Our target was the Surface antigen domain-containing protein from Pseudomonadota.

Target sequence: MAIAIGGLFGAIAGNQIGQQLDEADRAMAGHSLQQSLETSPVGTASGWTNPDSGNSGQTVPTRTFATSNGTPCREFTTTVNVGGQSQEAYGTACRQADGSWKITN

Starting minibinder sequence: DEKEKVKKKMEEAIKEMKEIIKKIEGKDSDVAIEVKESFNEMIKSLKILQKDPISPVIMKEIIDDYLEIIEEFKKKLLKN

Nothing here was measured: every structure and every effect on binding is a computed prediction.

## Design 1: I58V

We began with I58V in the binder's third helix, where the isoleucine had rested against the target's E38. Put simply, I58V was predicted to leave the binder sticking about as tightly as before, so the starting design remained the running best.

The pose shifted, and the valine, one carbon smaller, met target T39 and R74. Binder S45 traded a hydrogen bond to the backbone of target T67 for one to that of N69, while binder I62 lost target F65. The gains and losses apparently balanced.

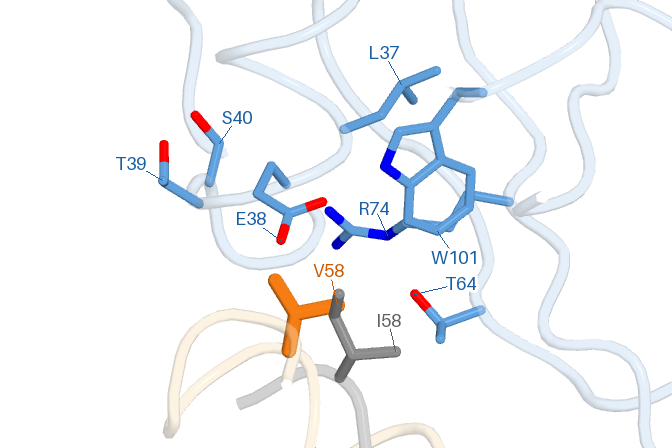
I58V near target E38, T39 and R74, with the old side chain in gray, the new one in orange and target residues in blue. Dashes in these pictures mark polar contacts in a single prediction; a bond that most other predictions lack is treated as absent in the text.

## Design 2: E41T, E61R, Y66R

Next came E41T, E61R and Y66R. In the binder's second helix, E41 had touched target S68, and in the third, Y66 had grazed target A66 and T67. Binder E61 had been busier, lying against target V42 and T64, hydrogen bonding to the V42 backbone and to T64, and forming a salt bridge with R74.

Following these changes, predicted binding was sharply reduced. No reliable bound arrangement emerged. An arginine at 61 would face the target's R74 with a like charge, a plausible cause, though the three changes could not be separated.

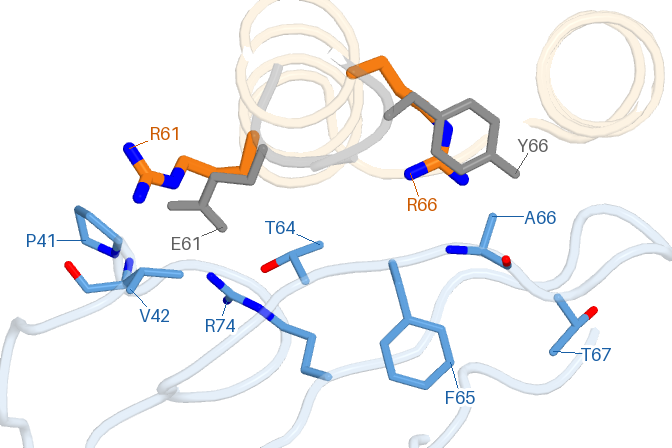
E61R and Y66R, with target V42, T64, A66, T67 and R74.

## Design 3: D52N, E61K, D65L

This design replaced three acidic residues through D52N, E61K and D65L. Binder D52, in the loop between the second and third helices, had brushed target P72 and R95. E61 had paired with target R74, and D65, a helical turn further on, with target R63.

The binder with these changes was a far weaker predicted hit than the running best, and could not be placed with confidence. All three acids had sat near target arginines, so removing them together probably cost too much electrostatic attraction.

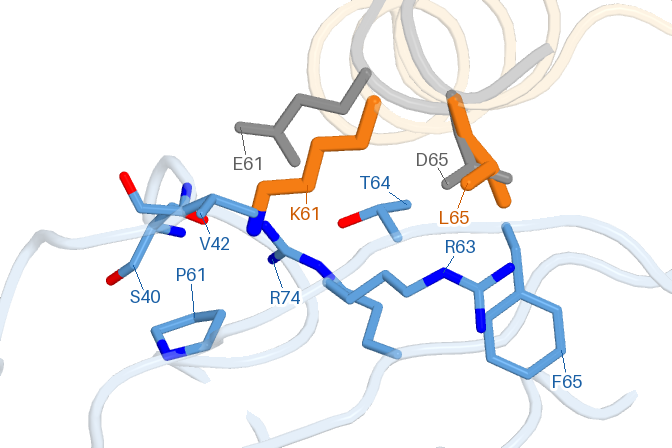
E61K and D65L laid onto the earlier design's pose, near target V42, R63, T64 and R74.

## Design 4: V6I

V6I added one carbon in the binder's first helix, where the valine had made no lasting contact with the target. V6I made predicted binding weaker. The isoleucine did not engage the target either, so the contacts offered no explanation. An effect on the binder's own packing was possible.

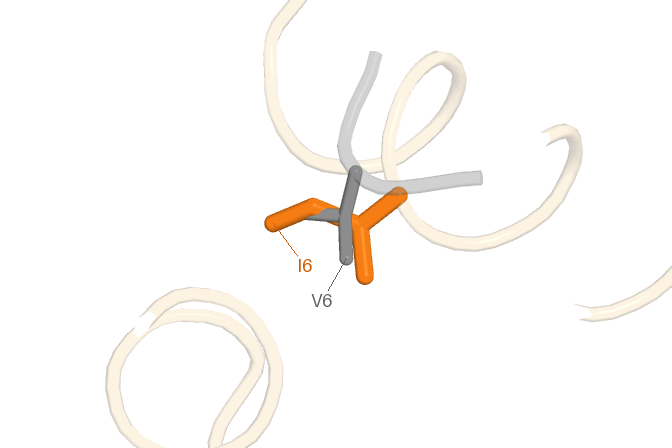
V6I, with no target residue close enough to be drawn.

## Design 5: D65Y

D65Y put an aromatic ring in place of the aspartate that had formed a salt bridge with target R63. Computationally, the binder carrying D65Y bound favorably compared with the running best, and it took over that role.

The tyrosine lay against target F65 and A66, while binder S45 lost its hydrogen bond to the target's T67 backbone. An exposed salt bridge competes with water and often contributes little, so covering this nonpolar stretch of strand was probably the better bargain.

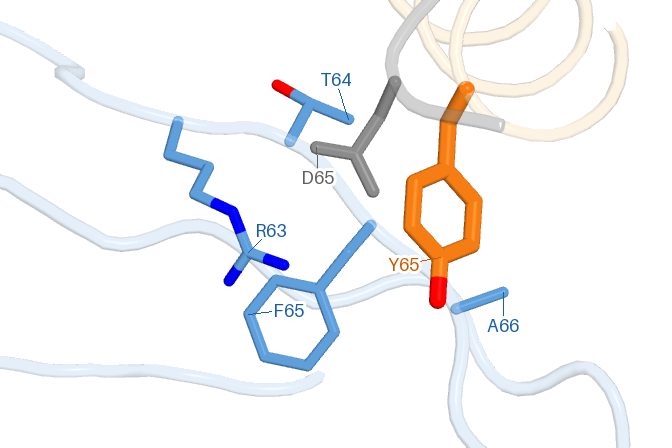
D65Y beside target R63, T64, F65 and A66.

## Design 6: D52F

With Y65 in place, we came to D52F. In the new running best, this loop aspartate had formed a salt bridge with target R95. Predicted binding under D52F was severely impaired.

The phenylalanine found no stable partner. A couple of contacts appeared along the binder's second helix, but binder I62 lost target F65, and both Y65 and Y66 lost target A66. The salt bridge may have helped seat the whole binder, and a ring with no nonpolar surface to cover gave nothing back.

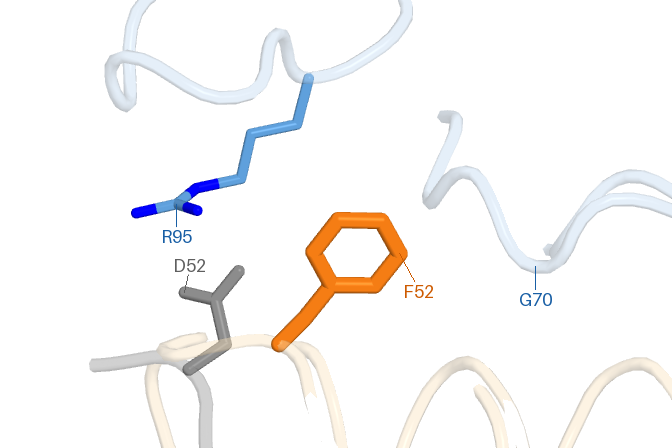
D52F with target G70 and R95.

## Design 7: I54P

I54P changed a residue in the same loop, where the isoleucine had leaned on target P72 and R95. Put simply, I54P was expected to make this binder stick less tightly.

Proline kept P72 but no longer reached R95. The salt bridge from binder D52 to target R95 went too, as did the contacts of binder I58 with target R74 and binder I62 with target F65, despite some gains along the second helix. Proline is compact and restricts the backbone, so it probably altered how the loop met the arginine.

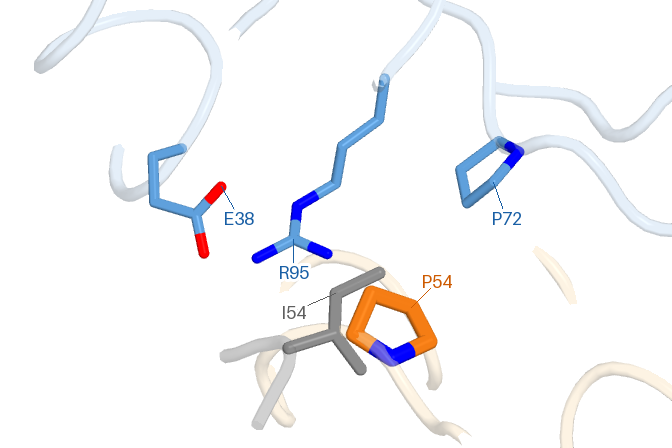
I54P with target E38, P72 and R95.

## Design 8: S38A, I58V, I62V

Here S38A, I58V and I62V each trimmed a side chain. Binder S38, in the second helix, had no regular target partner. In the third helix, I58 had by now been touching target E38, R74 and W101, and I62 had touched target T64, F65, A66 and P72.

Following these changes, predicted binding was enhanced, and all three were carried forward in the new running best.

V58 kept its three partners, V62 kept only P72, and A38 stayed off the interface. Binder S55 now pressed against target E38, and binder V57 against target T39. Smaller side chains may have let this end of the helix settle closer, and alanine generally favors a helix more than serine does. I58V alone had been neutral in the starting design, and no single change could claim the credit.

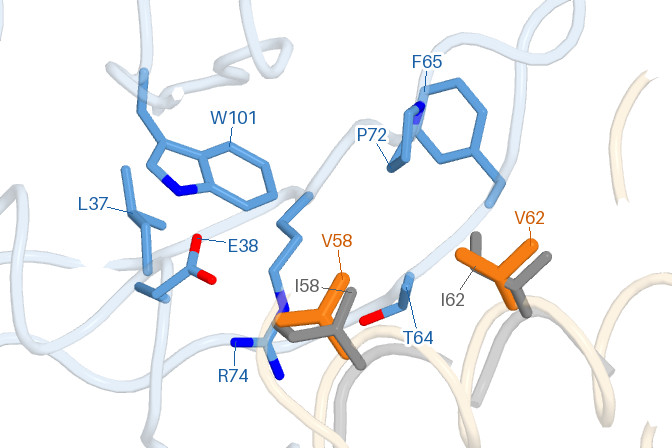
I58V and I62V among target E38, T64, F65, P72, R74 and W101.

## Design 9: S45E, V58A, E61R

The next changes were S45E, V58A and E61R. Binder S45, in the second helix, had just skimmed target N69 and G70. V58 had sat against target E38, R74 and W101, and E61 had held its hydrogen bonds and its salt bridge to target R74.

This binder was a much weaker predicted hit than the running best, with no dependable docking position. Charge reversal at 61 was again a suspect, although alanine might also have left a gap at 58, and glutamate might have crowded position 45.

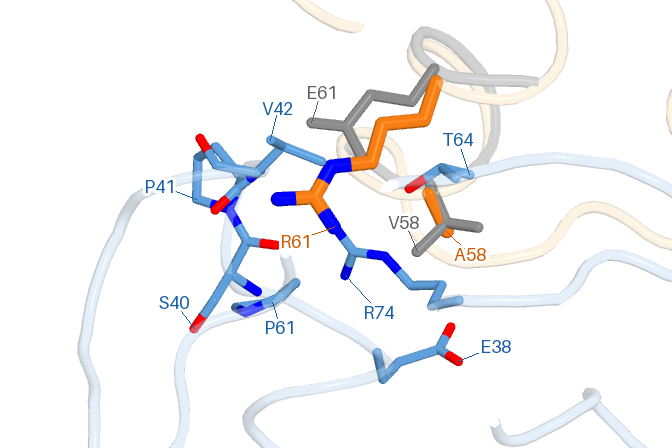
V58A and E61R laid onto the earlier design's pose, near target E38, V42, T64 and R74.

## Design 10: I54D, V57Q, V58Y

I54D, V57Q and V58Y altered the place where the loop entered the third helix. Binder I54 had touched target P72 and R95, V57 had touched target T39 and P41, and V58 had touched target E38, R74 and W101.

Together, they made predicted binding far weaker, and no convincing complex formed. Two nonpolar side chains had turned polar and a third had grown much larger, so lost hydrophobic contact, crowding or both could have been responsible.

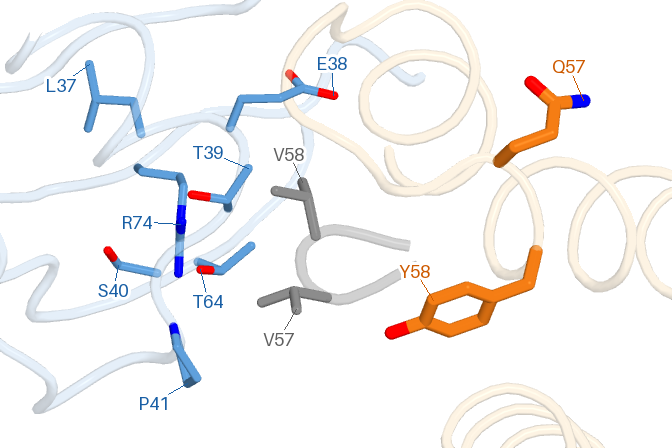
V58Y and V57Q laid onto the earlier design's pose, near target E38, T39, P41 and R74.

## Design 11: K22E, L49I, Y65S

Then came K22E, L49I and Y65S. Binder K22, in the first helix, had been off the interface. L49, in the second, had rested on target P72, and Y65 had covered target F65 and A66.

Computationally, this binder bound very unfavorably compared with the running best. E22 stayed clear of the target, I49 only grazed target A66 and G70, and S65 hardly reached target T64 and F65. Two nonpolar contacts had faded at once, and either could have mattered.

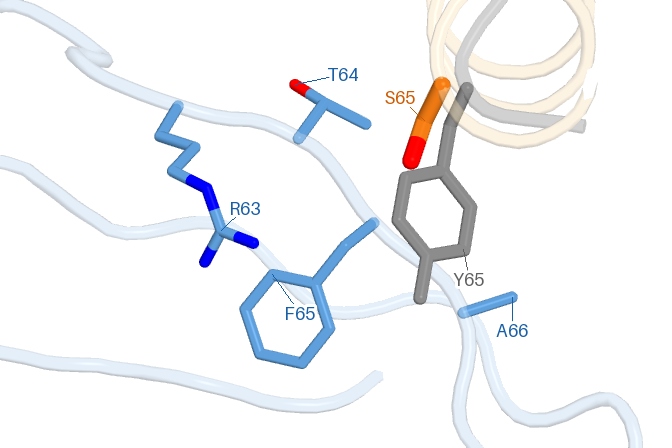
Y65S beside target R63, T64, F65 and A66.

## Design 12: Y65K

Y65K, on its own, replaced the ring that had lain on target F65 and A66 with a long, flexible, charged chain. Predicted binding under Y65K was badly impaired.

The lysine touched only target T64. Despite a few new contacts elsewhere, binder S55 let go of target E38, and binder V57 of target T39. Lysine lacked the ring's broad face and brought positive charge near target R63, which fitted the idea that this site favored an aromatic side chain.

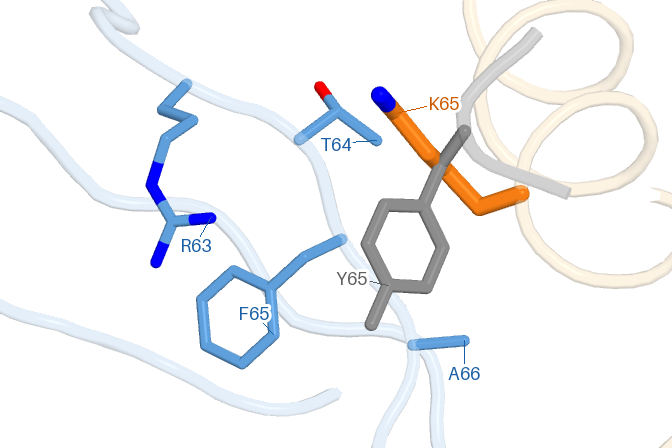
Y65K with target R63, T64, F65 and A66.

## Design 13: L49M, I54L, Y66F

L49M, I54L and Y66F were all chemically conservative. Binder L49 had touched target P72, I54 had touched target P72 and R95, and Y66 had touched target A66. Put simply, the trio was predicted to make the binder stick much less tightly.

L54 and F66 kept their predecessors' partners, but M49 had no consistent contact. Losing that hold on the target's P72 was the visible difference, and suggested that shape mattered as well as hydrophobicity, though the other changes could have contributed.

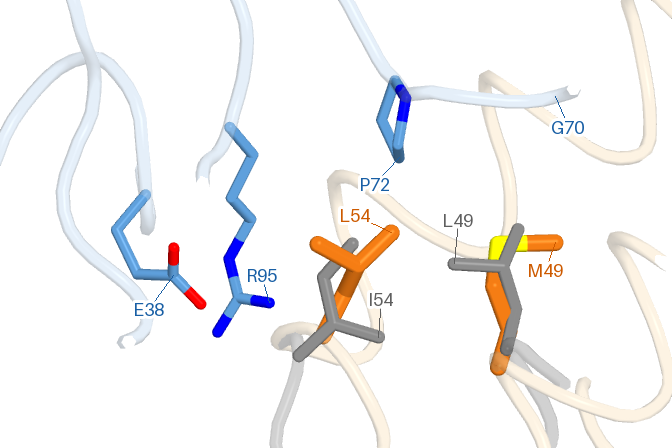
I54L and L49M with target E38, G70, P72 and R95.

## Design 14: Y66F

Y66F now came alone, removing just the hydroxyl from the binder ring that had rested on target A66. Following Y66F, predicted binding was reduced.

Phenylalanine still rested on A66, so the contacts did not reveal why the hydroxyl mattered. The drop was smaller than in the previous design, suggesting that L49M, I54L or both had added to that loss.

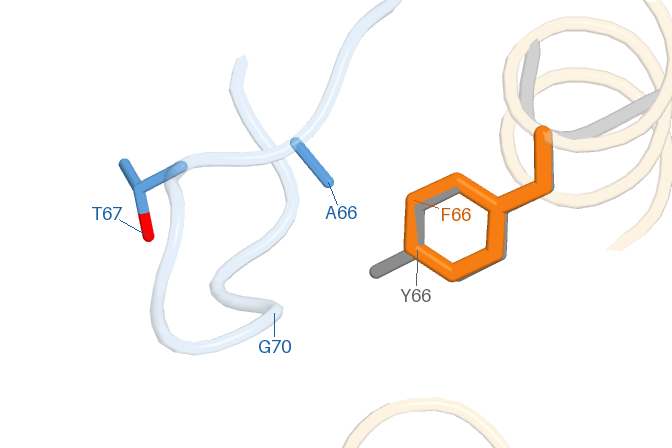
Y66F near target A66, T67 and G70.

## Design 15: S45L, D52T, E61R

This design combined S45L, D52T and E61R. Binder S45 had lightly touched target N69 and G70, while D52 and E61 had formed salt bridges with target R95 and R74, respectively.

The resulting binder was a far weaker predicted hit than the running best, and its position on the target was uncertain. Removing both salt bridges was a likely reason, with the bulkier leucine at 45 another possibility.

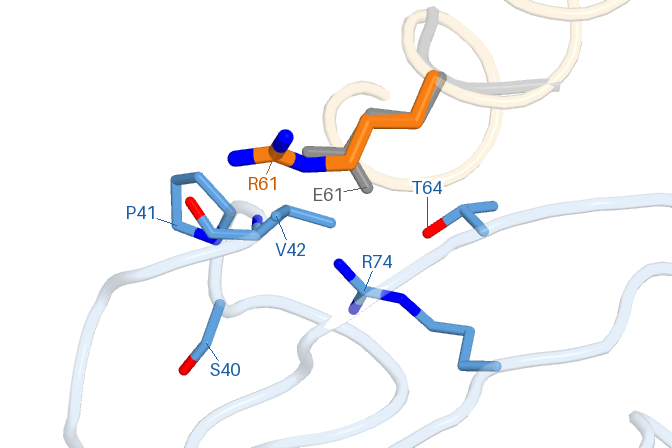
E61R laid onto the earlier design's pose, near target P41, V42, T64 and R74.

## Design 16: D52K

D52K reversed the charge of the loop residue that had paired with target R95. D52K made predicted binding weaker.

The lysine found no lasting partner. The backbone of binder P53 picked up a hydrogen bond to target R95, but binder I54 lost target P72 and binder V58 lost target R74. Since uncharged phenylalanine had also hurt here, the missing aspartate seemed a better explanation than repulsion alone.

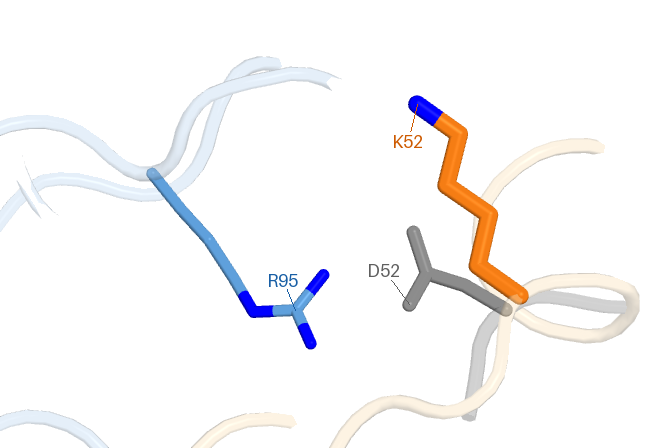
D52K with target R95.

## Design 17: D1S, E41M, K75I

D1S, E41M and K75I changed the binder's amino terminus, second helix and third helix, respectively. None of the old residues had a persistent target contact in the running best. Computationally, the binder carrying these changes bound favorably by comparison, and it became the running best with all three retained.

S1 and I75 stayed off the interface, and M41 just brushed target S68 and N69. So light a touch hardly explained the gain, which might instead have come from effects within the binder.

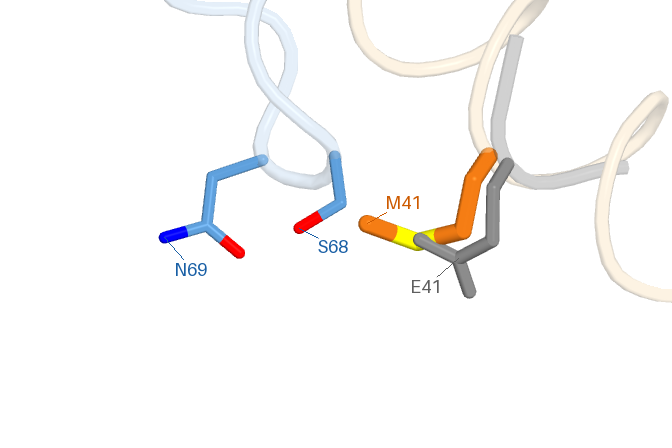
E41M near target S68 and N69.

## Design 18: V58I, Y66F, L78A

Next were V58I, Y66F and L78A, all in the third helix. Binder V58 had touched target E38, R74 and W101, Y66 had touched target A66, and L78 had been off the interface. Predicted binding under these changes was greatly impaired.

I58 kept E38 and R74 but lost W101, and binder V57 lost target T39. F66 still touched A66, and A78 made no regular contact. The extra carbon at 58 may have disturbed the closer fit, but Y66F had already been unfavorable alone, and L78A could have loosened the binder's fold.

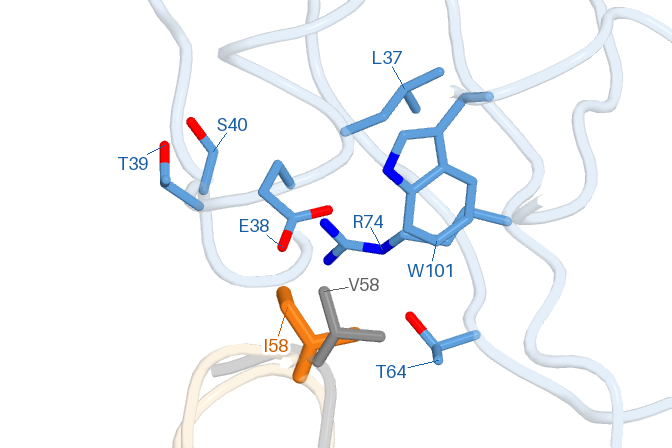
V58I among target E38, T39, R74 and W101.

## What the target wanted

The best design overall was design 17, carrying D1S, S38A, E41M, I58V, I62V, D65Y and K75I. It was predicted to bind far better than the starting design, with a confidently modelled interface.

Final sequence: SEKEKVKKKMEEAIKEMKEIIKKIEGKDSDVAIEVKEAFNMMIKSLKILQKDPISPVVMKEVIDYYLEIIEEFKIKLLKN

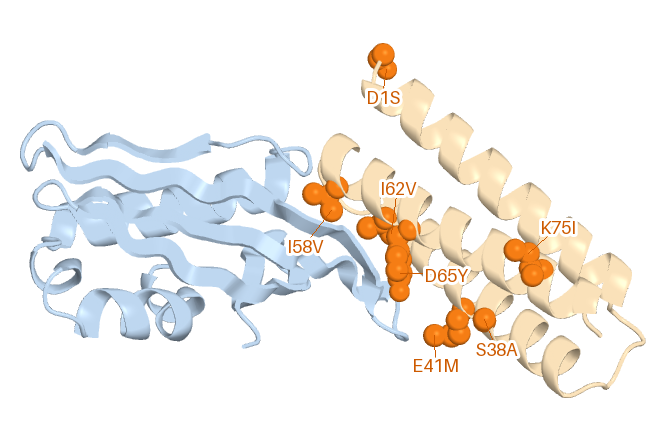
The whole final complex, with the target in pale blue, the binder in pale orange and side chains that differ from the start as orange spheres.

The predictions favored an interface carried mainly by the binder's third helix and the loop before it, with two acidic anchors. D52 paired with target R95, while E61 paired with target R74 and hydrogen bonded to T64 and the V42 backbone. Every design with a positive residue at 61 lacked a reliable pose, although each carried other changes too.

Around those anchors, they favored well-fitted aliphatic side chains: binder L49, I54 and V62 on target P72, V57 on target T39 and P41, and V58 against target E38, R74 and W101. Binder S55 added hydrogen bonds to target E38. Tyrosine was preferred at binder position 65, covering target F65 and A66, and at 66, also resting on A66.

The clearest things to avoid, each unfavorable by itself in the predictions, were phenylalanine or lysine at binder position 52, proline at 54, lysine at 65, phenylalanine at 66 and, away from the interface, isoleucine at 6. Combined changes also argued, less directly, against charge reversal at 61, replacing L49, and polar or bulky residues across 54, 57 and 58.